# Minibinder substitutions against Holospora YbeY

A glutamate stands out among the largely hydrophobic strand residues of this site on the target, endoribonuclease YbeY from Holospora.

Target sequence: MLLIGIVALTGLDLSLRFSFDSQRNFVFEYPFIDRIFVKTVLNATLLNAGHAARFDLFLEVLLIHDKEMEHYTQHYGPEPGPTNVLSFPLLSLDQILNFSMDIPLPLGTVLLGFPYITKEIQKYHFDPQAYIARLLIHGILHLLGYDHVKVKEREVMEALEKNVCTHLGYDWRPL

Starting binder: MSKKKKEILDEINGRFLLNFPESYKGMIKDEEEAEKKIKELIKIVAENKGNSDKILKKIFKVI

That glutamate is target Glu60. Helix 1 of the 63-residue binder passes over it, running from target Tyr76 and Phe88 to Phe58 and Pro104, while helix 2 meets target loop residues Leu90, Met101 and Ile103. All structures and outcomes here are computed; none reflects a measured affinity. Each mutant makes substitutions in the incumbent, the best binder so far.

## p.Arg15Leu, p.Phe16His, p.Asn19Ser

Together, these substitutions are predicted to be damaging. They remove a salt bridge and a hydrogen bond to target Glu60, along with a phenyl ring against target Phe58 and Leu90. The mutant cannot be placed reliably, and no single loss can be blamed.

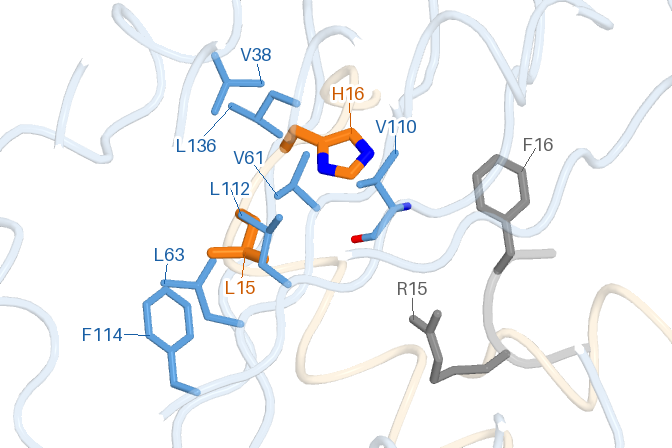
p.Phe16His and p.Arg15Leu overlaid on the earlier pose, old side chains gray and new ones orange, with target Val61, Leu63 and Val110 in blue. These views use one predicted model apiece and draw its polar contacts as dashes; the text goes by what most predictions agree on, which may be fewer bonds.

## p.Ile8Val, p.Asn13Gln, p.Asn19Ser

This mutant is predicted to be tolerated, and the incumbent stays. In a shifted pose, binder Gln13 gains a hydrogen bond to the backbone of target Pro89, while position 19 loses its bond to target Glu60. Gains and losses may cancel.

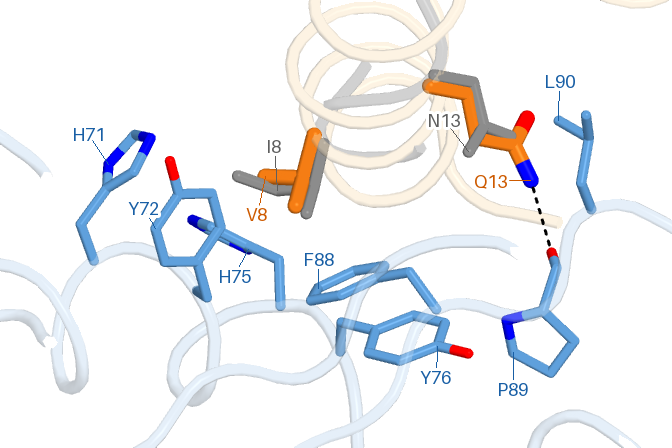
p.Ile8Val and p.Asn13Gln with target Tyr72, Phe88 and Pro89.

## p.Ile12Met, p.Asn19Ser, p.Ile63Met

By the model, this combination is more likely to bind, and it becomes the incumbent. The longer binder Met12 keeps target Tyr72, Phe88 and Thr109 and also reaches Leu62 and Leu111. At the binder's tail, Met63 finds target Met101 and Ile103, and a shift brings helix 3 against target Leu90 and Leu91. Broader hydrophobic burial plausibly helps.

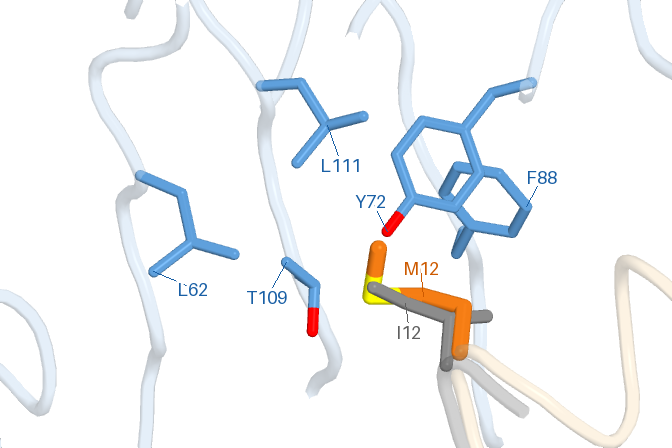
p.Ile12Met with target Leu62, Tyr72, Phe88 and Leu111.

## p.Phe16His

Alone, p.Phe16His is predicted to destabilize the complex greatly. Binder Phe16 lies centrally, against target Phe58, Glu60, Leu90, Pro106 and Gly108. The more polar histidine may lack compensating hydrogen bonds in this background, though no dependable pose confirms that.

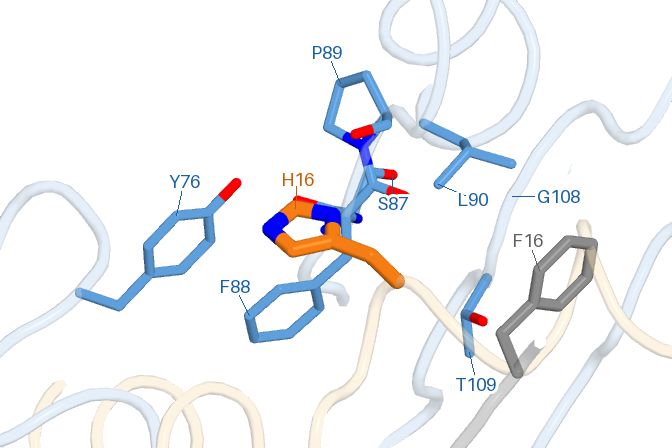
p.Phe16His overlaid on the earlier pose, with target Phe88, Leu90 and Gly108.

## p.Met12Glu, p.Ser19Gln, p.Phe20Leu

The model finds this mutant far less likely to bind and leaves its position uncertain. Charge replaces binder Met12 in a mostly hydrophobic pocket, and the ring covering target Phe58, Ile103 and Pro106 disappears. Either could hurt, as could the larger Gln19.

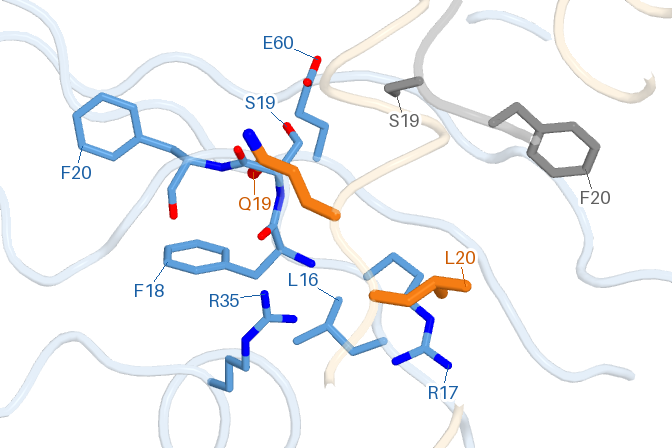
p.Ser19Gln and p.Phe20Leu overlaid on the earlier pose, with target Arg17 and Glu60.

## p.Asn13Gln

The prediction for p.Asn13Gln is neutral, so it is not kept. The longer amide reaches the backbone of target Pro89 while still touching Leu90, but binder Glu11 loses its packing against target His71.

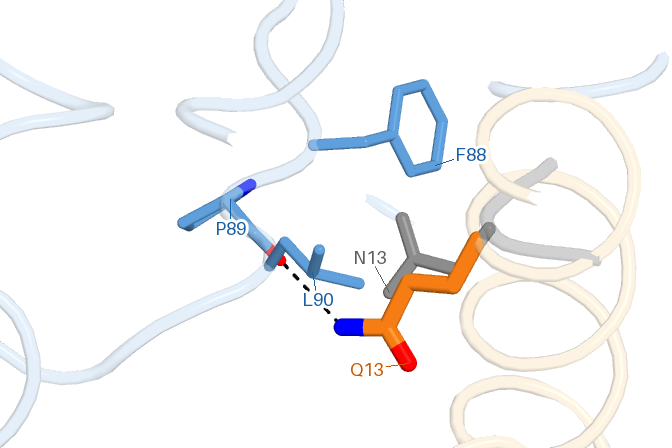
p.Asn13Gln with target Phe88, Pro89 and Leu90.

## p.Ile8Leu, p.Arg15Lys, p.Ser19Ala

These conservative substitutions are predicted to destabilize the complex. In the incumbent, Ile8 fits against target Tyr72, Tyr76 and Phe88, and Arg15 pairs with target Glu60. Shape may matter even when chemistry is preserved, but the new contacts are unresolved.

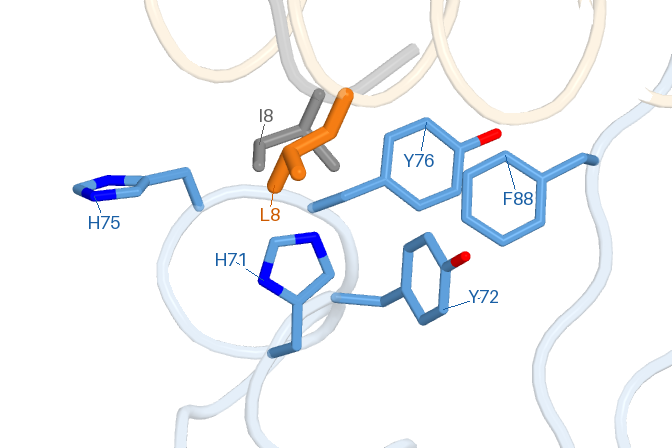
p.Ile8Leu with target Tyr72, Tyr76 and Phe88.

## p.Lys4Arg, p.Ile8Tyr, p.Leu17Gly

This set is predicted to be severely damaging and yields no trustworthy pose. Binder Lys4 normally touches target His75, and Leu17 covers target Leu90. Glycine removes that cover and may weaken helix 1, while tyrosine may crowd the target's aromatic cluster.

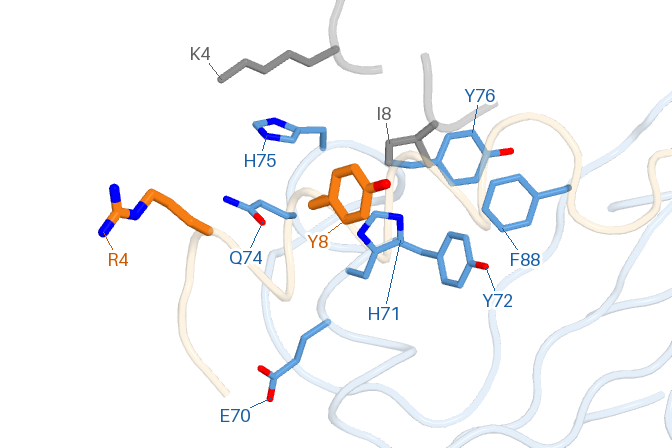
p.Ile8Tyr and p.Lys4Arg overlaid on the earlier pose, with target Tyr72, His75 and Tyr76.

## p.Ser23Val

Predicted to be advantageous, p.Ser23Val is carried forward. Serine touches only target Phe58, whereas valine also reaches Pro104, probably suiting this nonpolar patch better. The gain comes despite binder Glu11 losing its hydrogen bond to target His71.

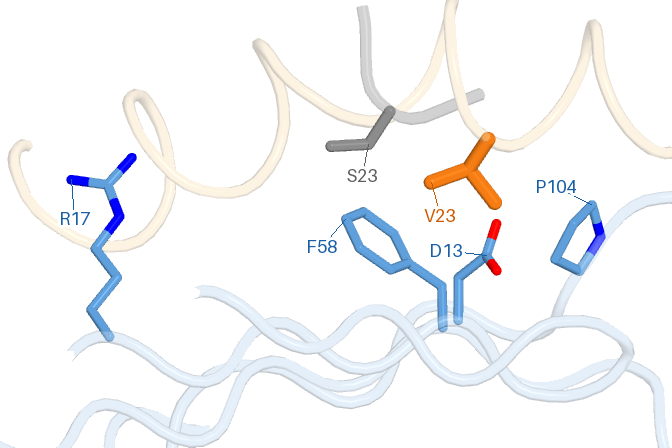
p.Ser23Val with target Phe58 and Pro104.

## p.Phe16His

On the new incumbent, p.Phe16His makes binding far less likely, by the model. The phenyl ring it removes now also touches target Leu59 and Leu107. With no reliable pose, uncompensated burial of a polar ring remains only an inference.

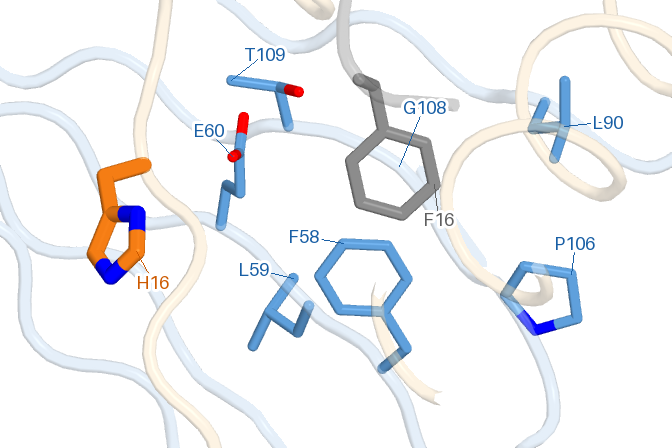
p.Phe16His overlaid on the earlier pose, with target Phe58, Glu60 and Gly108.

## p.Met12Leu

Strong destabilization is predicted for p.Met12Leu, and the mutant's placement is unclear. Methionine lies among target Tyr72, Phe88, Thr109 and Leu111. Since leucine is also hydrophobic, this pocket seems to prefer a long, flexible, unbranched chain.

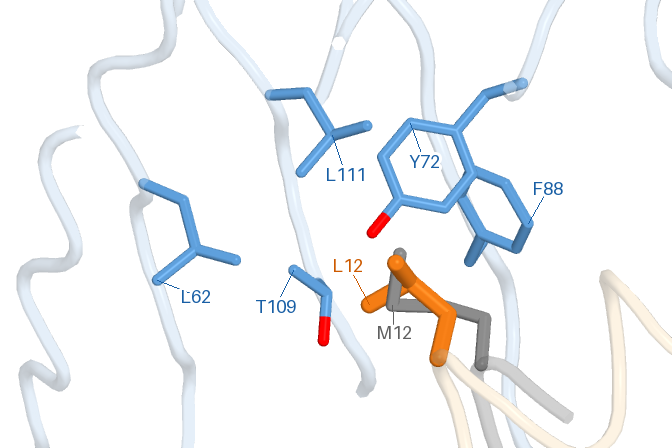
p.Met12Leu with target Tyr72, Phe88, Thr109 and Leu111.

## p.Lys5Gln, p.Ile8Val, p.Asp53Gln

The three are predicted to stabilize the complex, and all are kept. Binder Gln5 and the smaller Val8 both retain target Tyr76, though Val8 gives up target His75 and Phe88. On helix 3, Gln53 hydrogen-bonds to the backbone of target Leu90, where aspartate makes no lasting contact. That bond may contribute, but it is not tested separately.

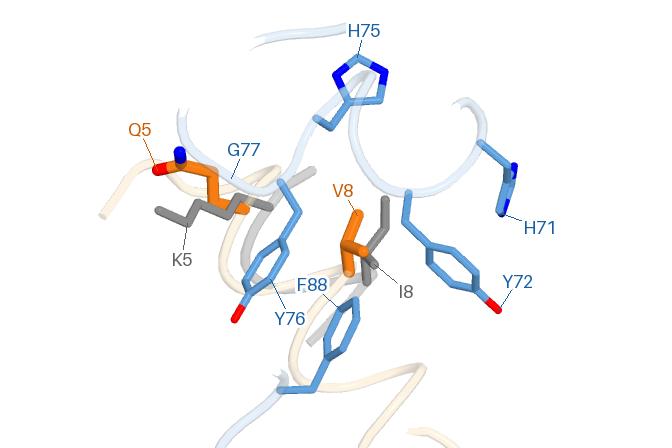
p.Ile8Val and p.Lys5Gln with target His75, Tyr76 and Phe88.

## p.Val23Leu

With p.Val23Leu, the design is less likely to bind, by the model. Leucine loses valine's contacts with target Phe58 and Pro104, suggesting that a compact side chain fits here better.

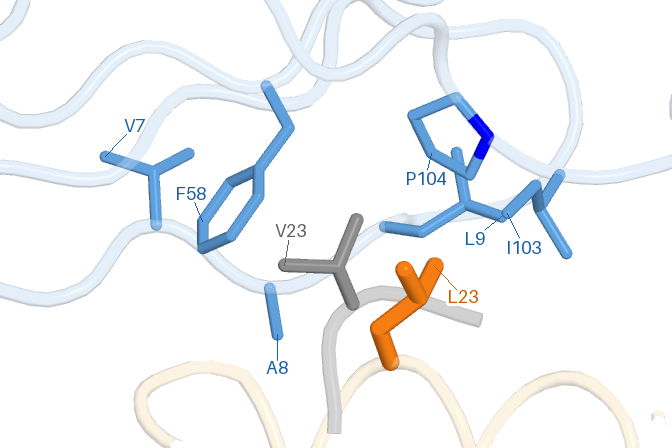
p.Val23Leu with target Phe58, Ile103 and Pro104.

## p.Asn13Gln

Here p.Asn13Gln is predicted to be damaging. Binder Asn13 already bonds to the backbone of target Pro89 in this incumbent, so glutamine adds no bond. Contacts elsewhere are both gained and lost; binder Phe16 slipping from target Leu59 and Leu107 may be the cost.

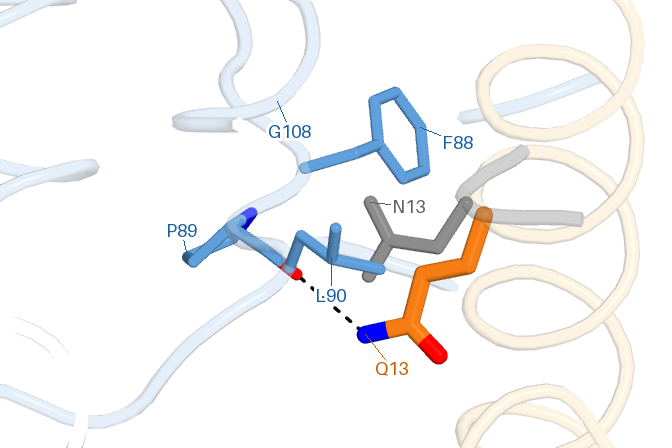
p.Asn13Gln with target Pro89, Leu90 and Gly108.

## p.Asn13Gln, p.Phe16His, p.Pro21Ile

This mutant is far more likely to bind, by the model, and becomes the incumbent. Binder His16 keeps most of phenylalanine's packing and adds hydrogen bonds to target Glu60 and the backbone of Gly108. Binder Gln13 holds the bond to target Pro89.

Binder position 21 has no stable target contact before or after, but replacing proline may regularize helix 1 and let histidine meet its partners. Because p.Phe16His and p.Asn13Gln bring no gain singly, the benefit appears to depend on context, and no one substitution earns the credit.

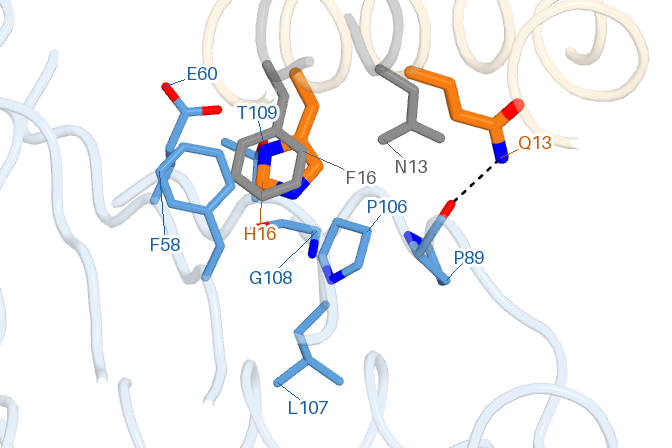
p.Phe16His and p.Asn13Gln with target Glu60, Pro89 and Gly108.

## p.Val8Asn, p.Leu9Phe, p.Leu56Phe

Heavy damage is predicted for this trio. The pose shifts, and binder positions 8 and 9 both leave target Tyr76, although Asn8 hydrogen-bonds to target His71. On helix 3, position 56 loses target Leu90 and Leu91, and Gln53 loses its backbone bond. The new polar contacts apparently cannot repay those losses.

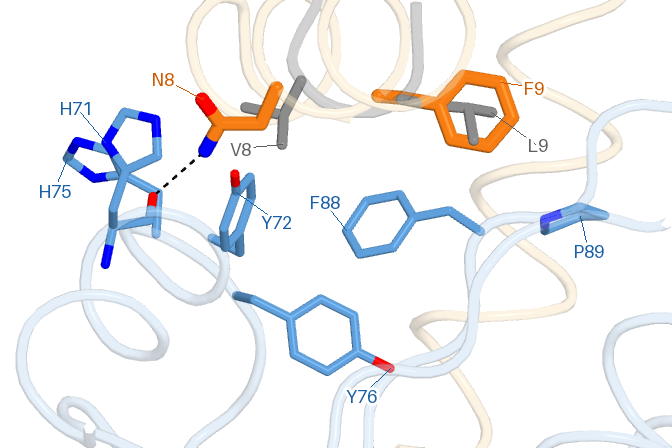
p.Val8Asn and p.Leu9Phe with target His71, Tyr76 and Phe88.

## p.Ser19Thr

The model predicts that p.Ser19Thr is tolerated, and serine stays. Threonine trades hydrogen bonds to target Arg17 and Glu60 for packing against Glu60, still touching Phe58. Those bonds may therefore be dispensable.

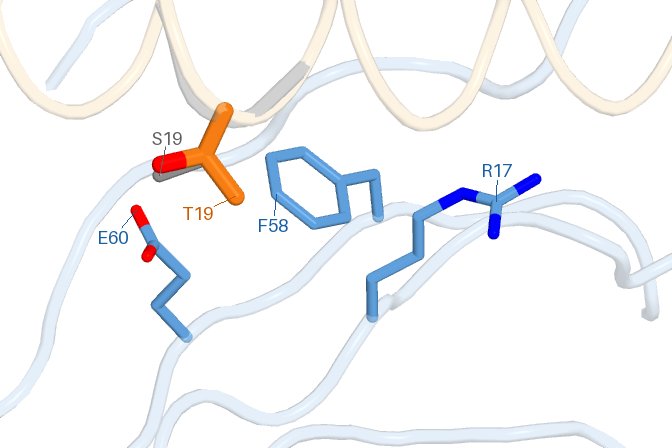
p.Ser19Thr with target Arg17, Phe58 and Glu60.

## p.Arg15Met, p.His16Arg, p.Leu17Phe

These substitutions are predicted to destabilize the complex sharply. Binder position 15 remains off the interface, and 17 still touches target Leu90. Binder Arg16 forms a salt bridge with target Glu60 but abandons Phe58, Leu90, Pro106 and Gly108 for Phe88 and Thr109. Charge pairing may be a poor replacement for histidine's fit.

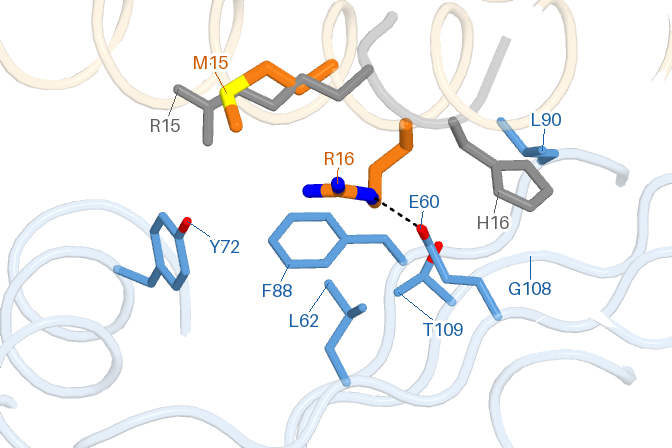
p.His16Arg and p.Arg15Met with target Glu60, Phe88 and Thr109.

## p.Leu9Glu, p.His16Leu, p.Leu17Ile

By the model, this mutant is less likely to bind. Binder Leu16 keeps much of the packing but cannot form histidine's hydrogen bonds, Glu9 loses target Phe88, and Ile17 retains target Leu90. Both losses plausibly contribute.

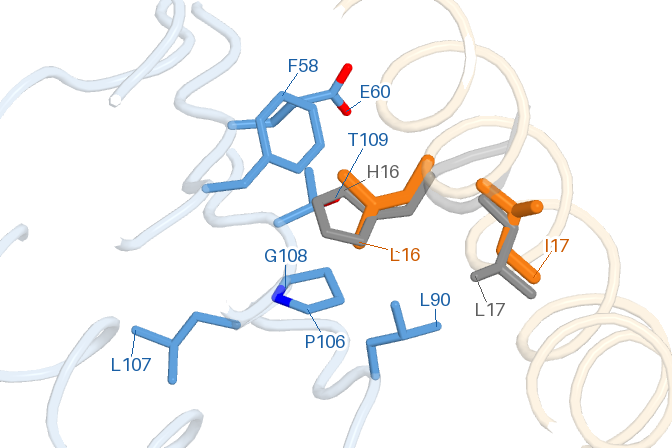
p.His16Leu and p.Leu17Ile with target Glu60, Leu90 and Gly108.

## The resulting design

The best design is the incumbent established by p.Asn13Gln, p.Phe16His and p.Pro21Ile. It also carries p.Lys5Gln, p.Ile8Val, p.Ile12Met, p.Asn19Ser, p.Ser23Val, p.Asp53Gln and p.Ile63Met. Its interface is confidently modelled, and it is predicted to be far more likely to bind than the start.

Final binder: MSKKQKEVLDEMQGRHLLSFIEVYKGMIKDEEEAEKKIKELIKIVAENKGNSQKILKKIFKVM

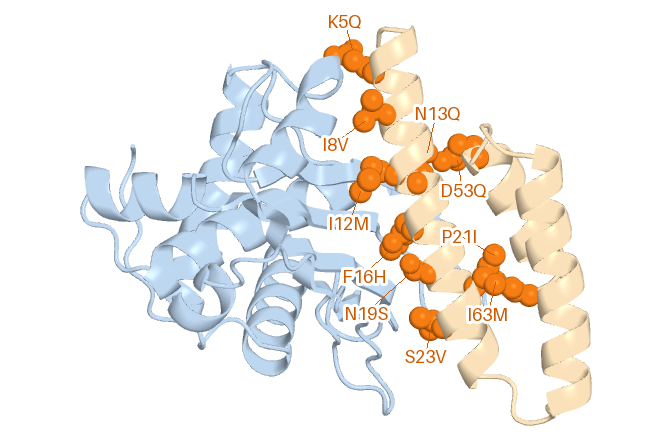
The final complex, target pale blue and binder pale orange, with side chains that differ from the start as orange spheres.

## What this target wants

At the centre, the predictions favor methionine at binder position 12, against target Tyr72 and Phe88, and a ring at 16. Histidine there can bond to target Glu60 and Gly108, but is favored only in designs that also carry Gln13 and Ile21; in earlier backgrounds phenylalanine does much better.

Around this core, they favor aliphatic residues at binder positions 8, 9 and 17, an amide at 13, serine or threonine at 19, phenylalanine at 20 and compact valine at 23. Binder Gln53, Leu56, Phe60 and Met63 form a second contact surface over the target's loops.

The predictions argue against leucine at binder positions 12 and 23. With less certainty, since these come in combinations, they also disfavor acidic residues at 9 or 12, tyrosine or asparagine at 8, arginine or leucine at 16, glycine at 17 and phenylalanine at 56.